How does a binder cover a site that is oily in one place and charged right beside it? On this PqqD family protein from Micromonosporaceae, helices and strands bring phenylalanines and leucines together with arginines, histidines and acidic residues. A nanobody docking here has to bury the nonpolar surface without leaving polar groups stranded, cut off from both water and a partner. All structures and outcomes described here are computed rather than measured, with effects on binding judged from modelled complexes.

The target sequence: MTGAAEPVYRVAPAGTAWRRAGDEIVVLDTTSSVYFGLDRSGALLWTRLVDGATSTELVAALTADTPVPAERAVADVRRFLDALLHHGLIQST

The starting nanobody: QVQLVETGGGLVQPGGSLRLSCTASGFLLKSYDVTWYRQAPGKQRELVAVIGHMINNTNYTDSVRGRFTISRDNTKNMVYLQMNSLKPEDTAVYYCNVPELGSWGQGTQVTVSS

Folding the sequences together gives this model.
Amino acid sequence: MTGAAEPVYRVAPAGTAWRRAGDEIVVLDTTSSVYFGLDRSGALLWTRLVDGATSTELVAALTADTPVPAERAVADVRRFLDALLHHGLIQST
Amino acid sequence: QVQLVETGGGLVQPGGSLRLSCTASGFLLKSYDVTWYRQAPGKQRELVAVIGHMINNTNYTDSVRGRFTISRDNTKNMVYLQMNSLKPEDTAVYYCNVPELGSWGQGTQVTVSS
């Protein structure tokens, strides 16, 4: 196993569909037929997660888009990732 | 100056519906989790509903689950509480709150006649 590499998070390849609606994204869990709305910031992070991203990369993307304190961005990304993991919309490697 | 204002309360019959609104001035609600609390006379304030920011994940206290819906409209800088199938025990002053900022509104009275 390699050293202390950060986990890479990625949109779950099975059971997840999504589409952009303006600045926002609608995500469908196709196994439960539950929809989730992502606002502009959530949509920004989601598009990174489609290709795979670490928490550090997500924080950088969020702070580049929105001028917020670093601790706020870290907390926001962690809560966002936790919610997505809880609903089975993303996975880590 | 940051402020939250609740509107939409009133008198309604059991089984009726109301939609409460929370408007913010001085800051953007889109950047924060928003909660609704309620307080009946002589009781402690009770969490009712939470909506996250970035993803519209929601959570509710058990007594309102399936009857109440929290939502947000970031273009209007507003958060709503849709209350359906209202019961006399839902009678309370309802408050919106942004926990991160410790900001509270003055509240809006909801009265469900028995």

In the starting model, the binder's CDR2 loop lies along the target's Gly37 to Asp39 and reaches Phe80, while CDR1 and CDR3 meet the helix carrying target Arg72 and Arg79. Each step makes one or two substitutions in the baseline, meaning the best design so far, and only improvements are carried forward.

Step 1, I55L, is predicted to be harmful. The binder's Ile55, in CDR2, rests against target Phe36, Leu38 and Phe80, but with leucine there the nanobody cannot be placed reliably. The two side chains are equally large and similarly oily, differing in where they branch. Shape may matter in this setting, though the contacts do not explain the loss.

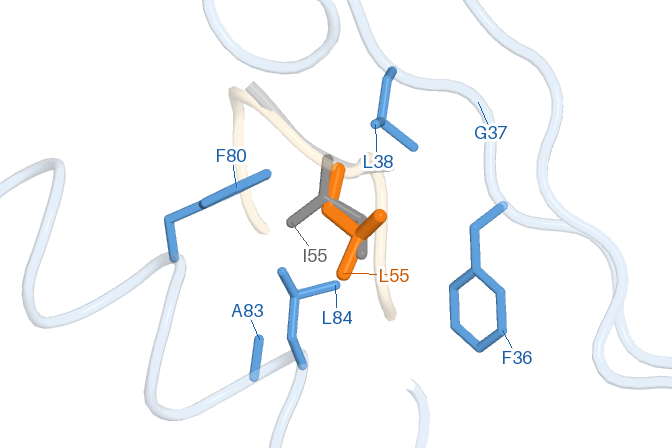
I55L near target Phe36, Leu38 and Phe80, with the old side chain in gray, the new one in orange and target residues in blue. Only one of the repeated predictions is pictured each time, with dashes for its possible hydrogen bonds; the discussion ignores those that don't recur across predictions.

Step 2 tries H53R+M54F, and predicted affinity decreases. In CDR2, His53 hydrogen bonds to target Asp76 and Arg79, while Met54 nestles among target Ser41, Gly42, Leu45, Asp76 and Phe80. The variant's position is uncertain. Arginine could be repelled by Arg79, or a rigid ring could fit poorly where flexible methionine sits.

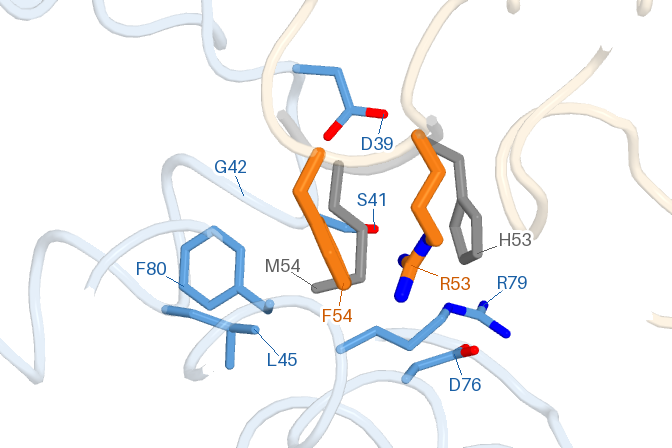
H53R+M54F with target Leu45, Asp76, Arg79 and Phe80.

In step 3, D33G+E100K is computed to be unfavorable. The binder's Asp33 (CDR1) forms a salt bridge with target Arg79, and its Glu100 (CDR3) forms another with target Arg72. No dependable arrangement emerges after the change. Removing both acids while bringing a positive charge toward the arginines is a plausible cause, but the two effects cannot be separated.

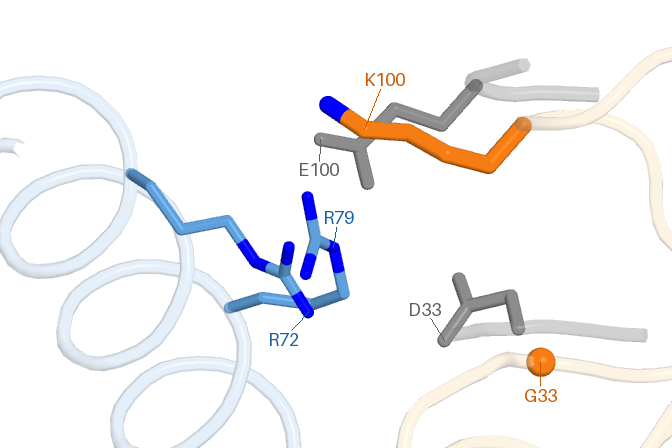
D33G+E100K beside target Arg72 and Arg79.

Step 4 makes I55K, which is expected to hurt. Isoleucine's contacts with target Phe36, Leu38 and Phe80 give way to an unsettled complex. Burying lysine's charge means stripping away its water, a cost these nonpolar neighbors probably cannot repay.

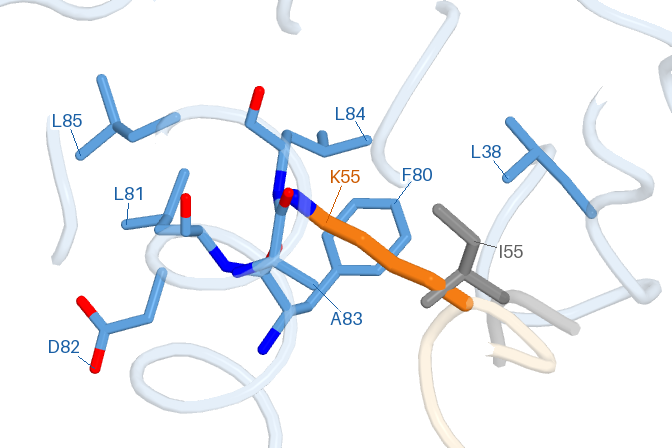
I55K laid onto the earlier design's pose, near target Leu38, Phe80 and Leu84.

With S31E+M54Q in step 5, predicted affinity falls. Ser31 of CDR1 hydrogen bonds to target Arg72 through its backbone, something glutamate could do in principle. Glutamine has about the reach of the binder's Met54 but would bring a polar amide toward target Leu45 and Phe80. That mismatch is only a suspect, since the substitutions come together and the model leaves the docking unresolved.

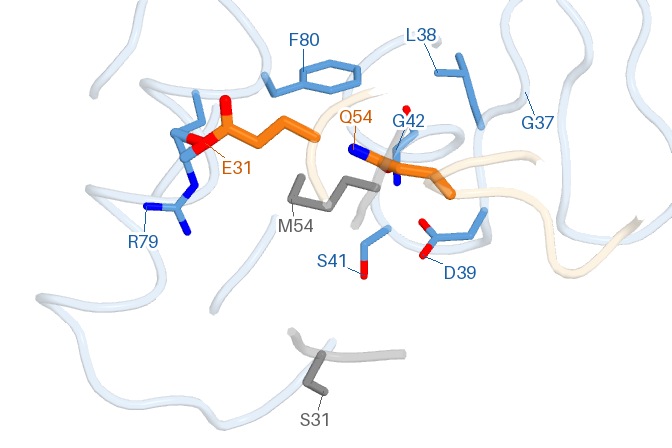
S31E+M54Q with target Asp39, Ser41, Gly42 and Phe80.

Step 6, I55L+N56K, is predicted to be helpful and becomes the baseline. In CDR2, Lys56 keeps the backbone-to-backbone hydrogen bond that asparagine makes with target Gly37. It gives up a second hydrogen bond there, but gains a salt bridge to target Glu24 and contact with target Asp39. The binder's Leu55 retains isoleucine's partners and also reaches target Ala83 and Leu84. Because I55L alone is computed to be unfavorable, lysine appears to make the difference, perhaps by anchoring the loop so that leucine can settle in.

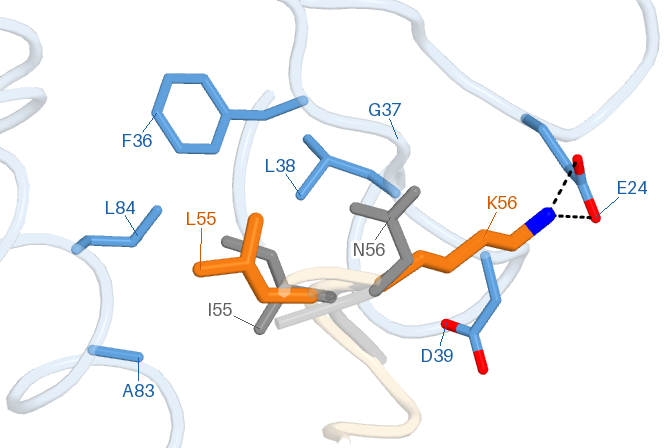
I55L+N56K with target Glu24, Gly37, Ala83 and Leu84.

Step 7 introduces S31L+L55D, and the pair is expected to hurt. In the baseline, the binder's Ser31 offers its backbone to target Arg72 and Leu55 covers the hydrophobic patch around target Phe80. The variant has no trustworthy placement. A carboxylate in that patch seems the likelier problem, although leucine at position 31 may contribute.

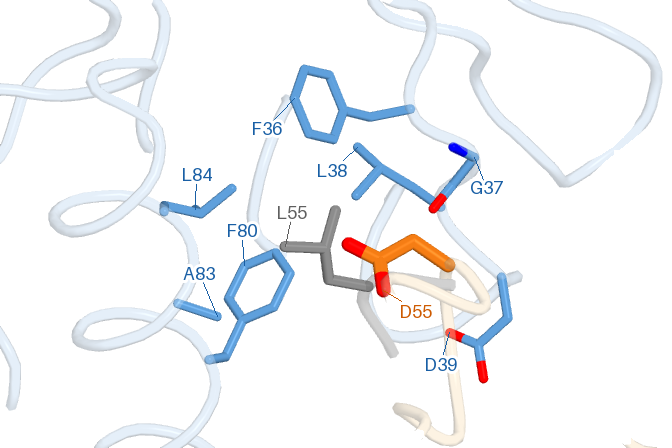
L55D overlaid on the earlier design's pose, with target Phe36, Leu38 and Phe80.

N59R, in step 8, is predicted to be harmless but brings no clear gain, so it is not kept. The binder's Asn59, in CDR2, only grazes target His86, and arginine finds no consistent partner. Little contact is lost or made, which fits the unchanged outcome.

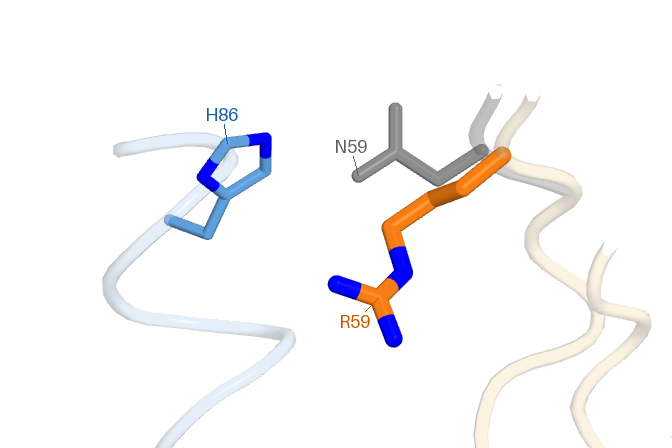
N59R near target His86.

Step 9 combines M54A+K56N, and predicted affinity decreases sharply. Alanine is too short to fill the space the binder's Met54 occupies against target Leu45 and Phe80, and asparagine cannot reproduce the salt bridge from Lys56 to target Glu24. The model no longer settles on a binding mode, possibly because the loop loses two supports at once.

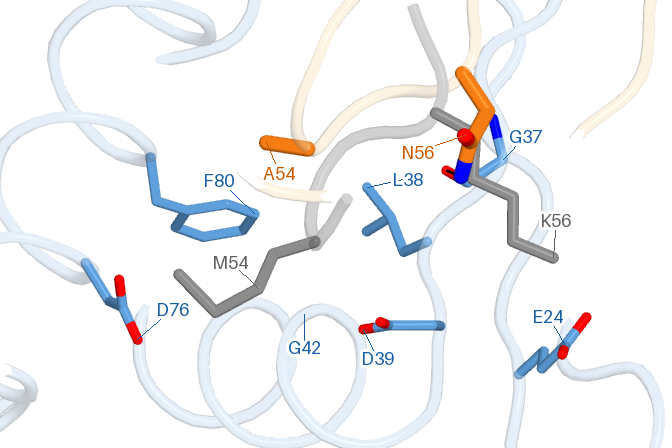
M54A+K56N with target Glu24, Gly37, Asp39 and Phe80.

In step 10, Y32W+L55H is computed to be strongly unfavorable. Tyr32 of CDR1 leans on target Arg72, and the binder's Leu55 lies in the hydrophobic patch, but where their replacements sit is unclear. Histidine may be too polar for that patch, in keeping with the lysine and aspartate variants. The bulkier tryptophan could also crowd its surroundings.

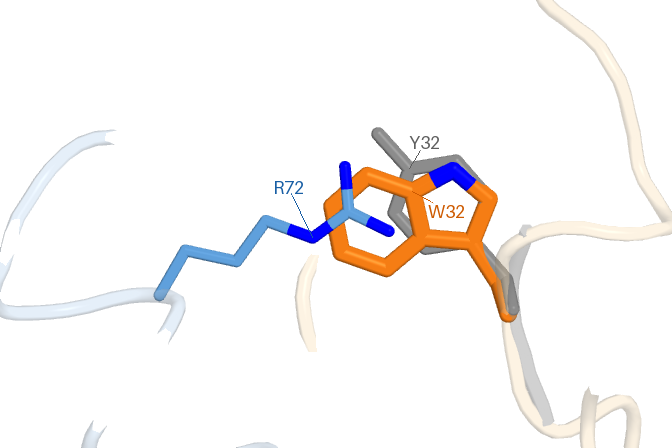
Y32W placed on the earlier design's pose, beside target Arg72.

Step 11 is H53D, predicted to be very harmful. The binder's His53 now only brushes target Asp39 and Asp76, yet replacing it leaves the complex poorly defined. Both of those neighbors are acidic, so repulsion of the new aspartate is a reasonable inference. A position can contribute little contact and still restrict what belongs there.

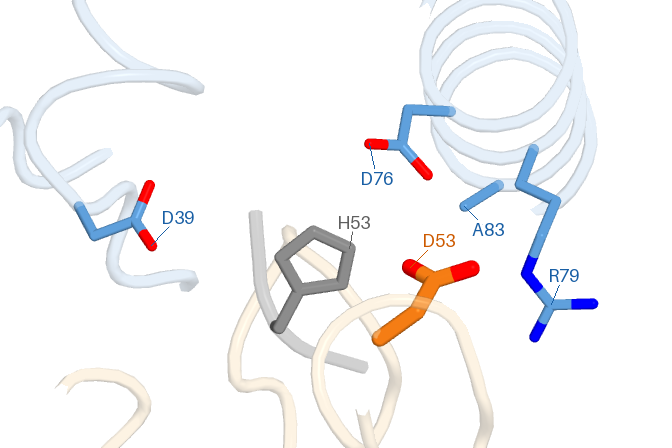
H53D among target Asp39, Asp76 and Arg79.

After K56H+E100D in step 12, predicted affinity is about the same, and the baseline stays. The binder's His56 keeps the backbone hydrogen bond and packing with target Gly37 but lacks the bridge to target Glu24. In CDR3, Glu100 pairs with both target Arg72 and Arg79, whereas the shorter Asp100 pairs only with Arg79. Either acid sits close to the like charge of target Asp76. The Glu24 bridge thus seems dispensable, at least in this combination.

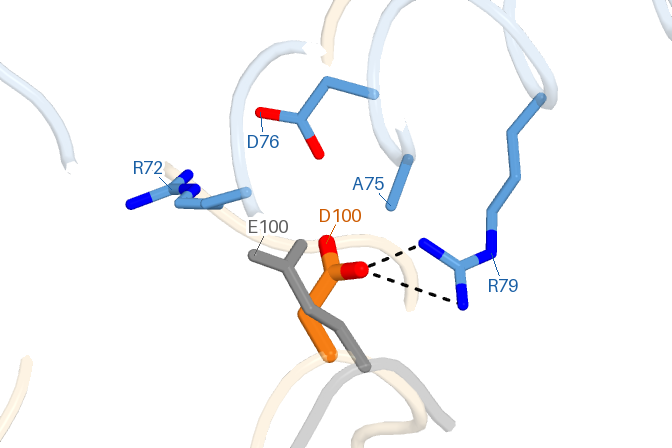
E100D with target Arg72, Ala75, Asp76 and Arg79.

Step 13, K56N+E100D, is expected to hurt. The baseline's salt bridges to target Glu24, Arg72 and Arg79 give way to a docking too uncertain to read. This variant differs from the previous one only at binder position 56, so histidine is favored over asparagine alongside Asp100. Neither would be expected to bridge to Glu24, which suggests that something beyond charge, perhaps packing along the target strand, matters here.

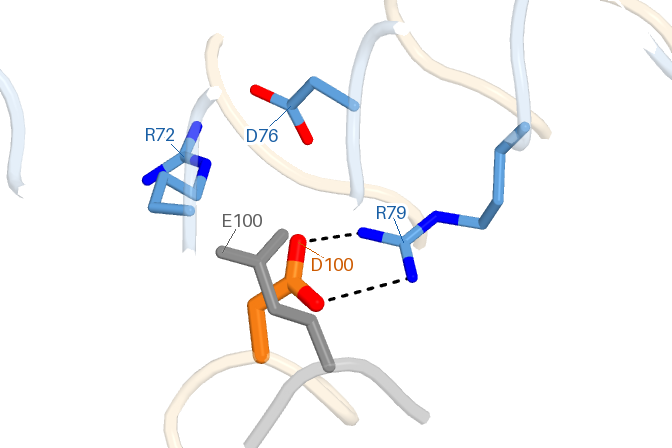
E100D beside target Arg72, Asp76 and Arg79.

Step 14 brings N57E, which is computed to be neutral and is not carried forward. Asn57 of CDR2 touches target Phe36 and hydrogen bonds to target His87. Glutamate keeps the hydrogen bond but loses the Phe36 contact. An acid appears acceptable here, with any benefit possibly offset by the longer side chain's poorer fit.

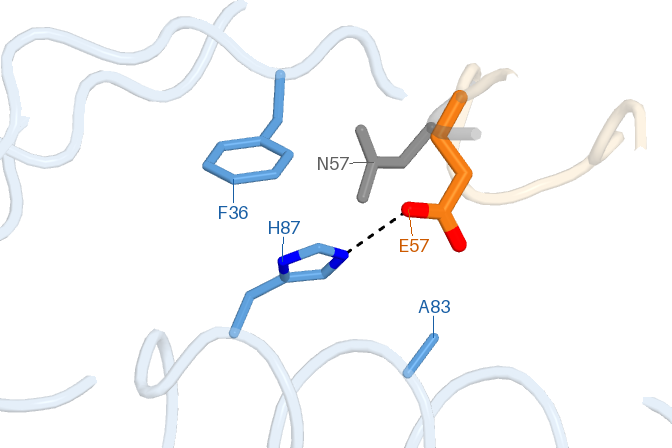
N57E near target Phe36, Ala83 and His87.

With N57D+N59R in step 15, predicted affinity increases greatly, and both substitutions join the baseline. The binder's Asp57 preserves asparagine's contact with target Phe36 and its hydrogen bond to target His87, and now presses against that histidine too. Its Arg59 lies against target Ala83 and His86, where asparagine hardly reaches His86.

Since N59R alone changes little, the gain appears to need Asp57, either by itself or in partnership with the arginine. Aspartate offers a charged hydrogen bond acceptor at asparagine's length, and it might also help orient the nearby arginine.

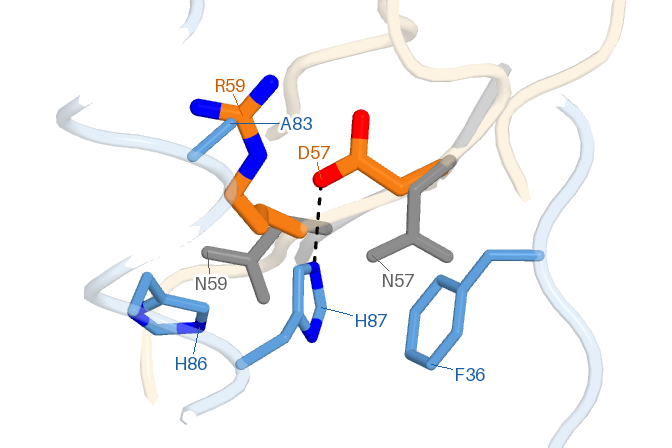
N57D+N59R with target Phe36, Ala83, His86 and His87.

Step 16, E100T, is expected to help substantially and is kept. The binder's Glu100 touches target Arg72 and forms a salt bridge with target Arg79, but also lies near negative target Asp76. Threonine trades all of this for contact with target Ala75, while the binder's Asp33 regains the bridge to Arg79 seen in the starting model. A small neutral residue probably relieves the repulsion while another acid serves the arginine. The value of a salt bridge depends on the charges around it.

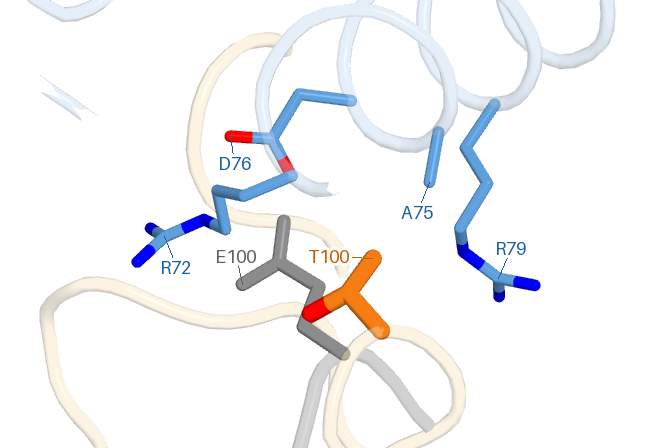
E100T among target Arg72, Ala75, Asp76 and Arg79.

In step 17, K56L+R59N is predicted to be severely harmful. The binder's Leu56 holds the backbone hydrogen bond with target Gly37 but loses lysine's contacts with target Glu24 and Asp39. Its Asn59 still meets target His86 but no longer Ala83, and the unchanged Asp57 slips off target Phe36. The losses are spread along CDR2, so neither substitution can be blamed alone.

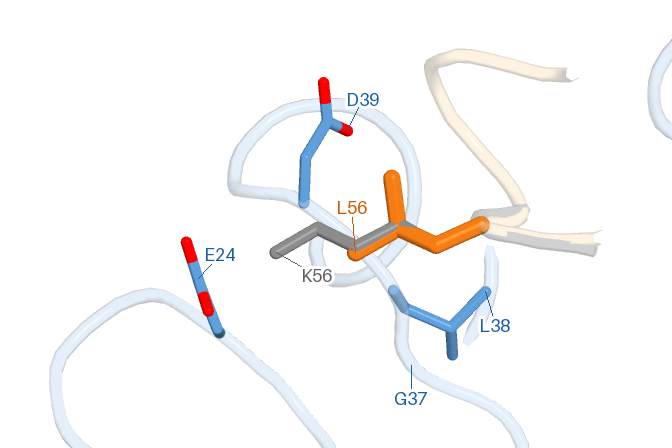
K56L with target Glu24, Gly37, Leu38 and Asp39.

The best design overall comes from step 16 and carries I55L+N56K+N57D+N59R+E100T. It is computed to be far more favorable than the start, and its interface is modelled with confidence.

Its sequence: QVQLVETGGGLVQPGGSLRLSCTASGFLLKSYDVTWYRQAPGKQRELVAVIGHMLKDTRYTDSVRGRFTISRDNTKNMVYLQMNSLKPEDTAVYYCNVPTLGSWGQGTQVTVSS

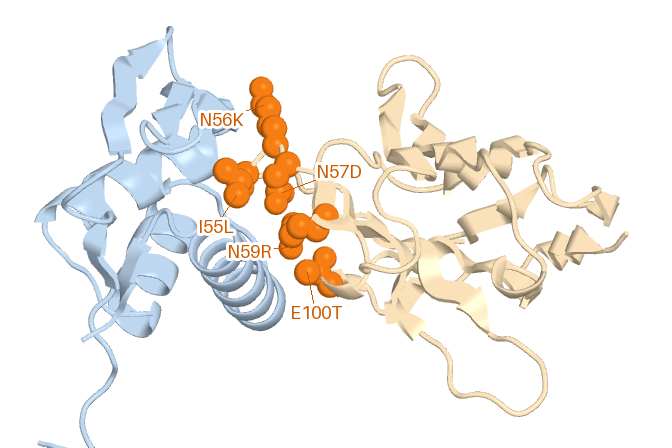
The whole final complex, with the target in pale blue, the binder in pale orange and side chains that differ from the start as orange spheres.

The predictions favor a binder whose CDR2 carries most of the interface. At its center they favor methionine at position 54, against target Leu45 and Phe80, and an aliphatic side chain at 55, against target Phe36, Leu38 and Phe80. Leucine works there when paired with lysine at 56, which reaches target Glu24 while the loop's backbone hydrogen bonds to target Gly37 and Asp39. Farther along, aspartate at 57 and arginine at 59 are favored together, covering target Phe36, Ala83, His86 and His87.

Along the target's charged helix, the preferred arrangement has binder Tyr32 on target Arg72, binder Asp33 paired with target Arg79, and a small neutral threonine at position 100 beside target Ala75. The predictions argue against charged or polar residues at binder position 55, and against acids near target Asp76, especially at position 53. Every variant that replaces the binder's Met54 also fares worse, though always with a second substitution, so keeping that methionine is the cautious choice.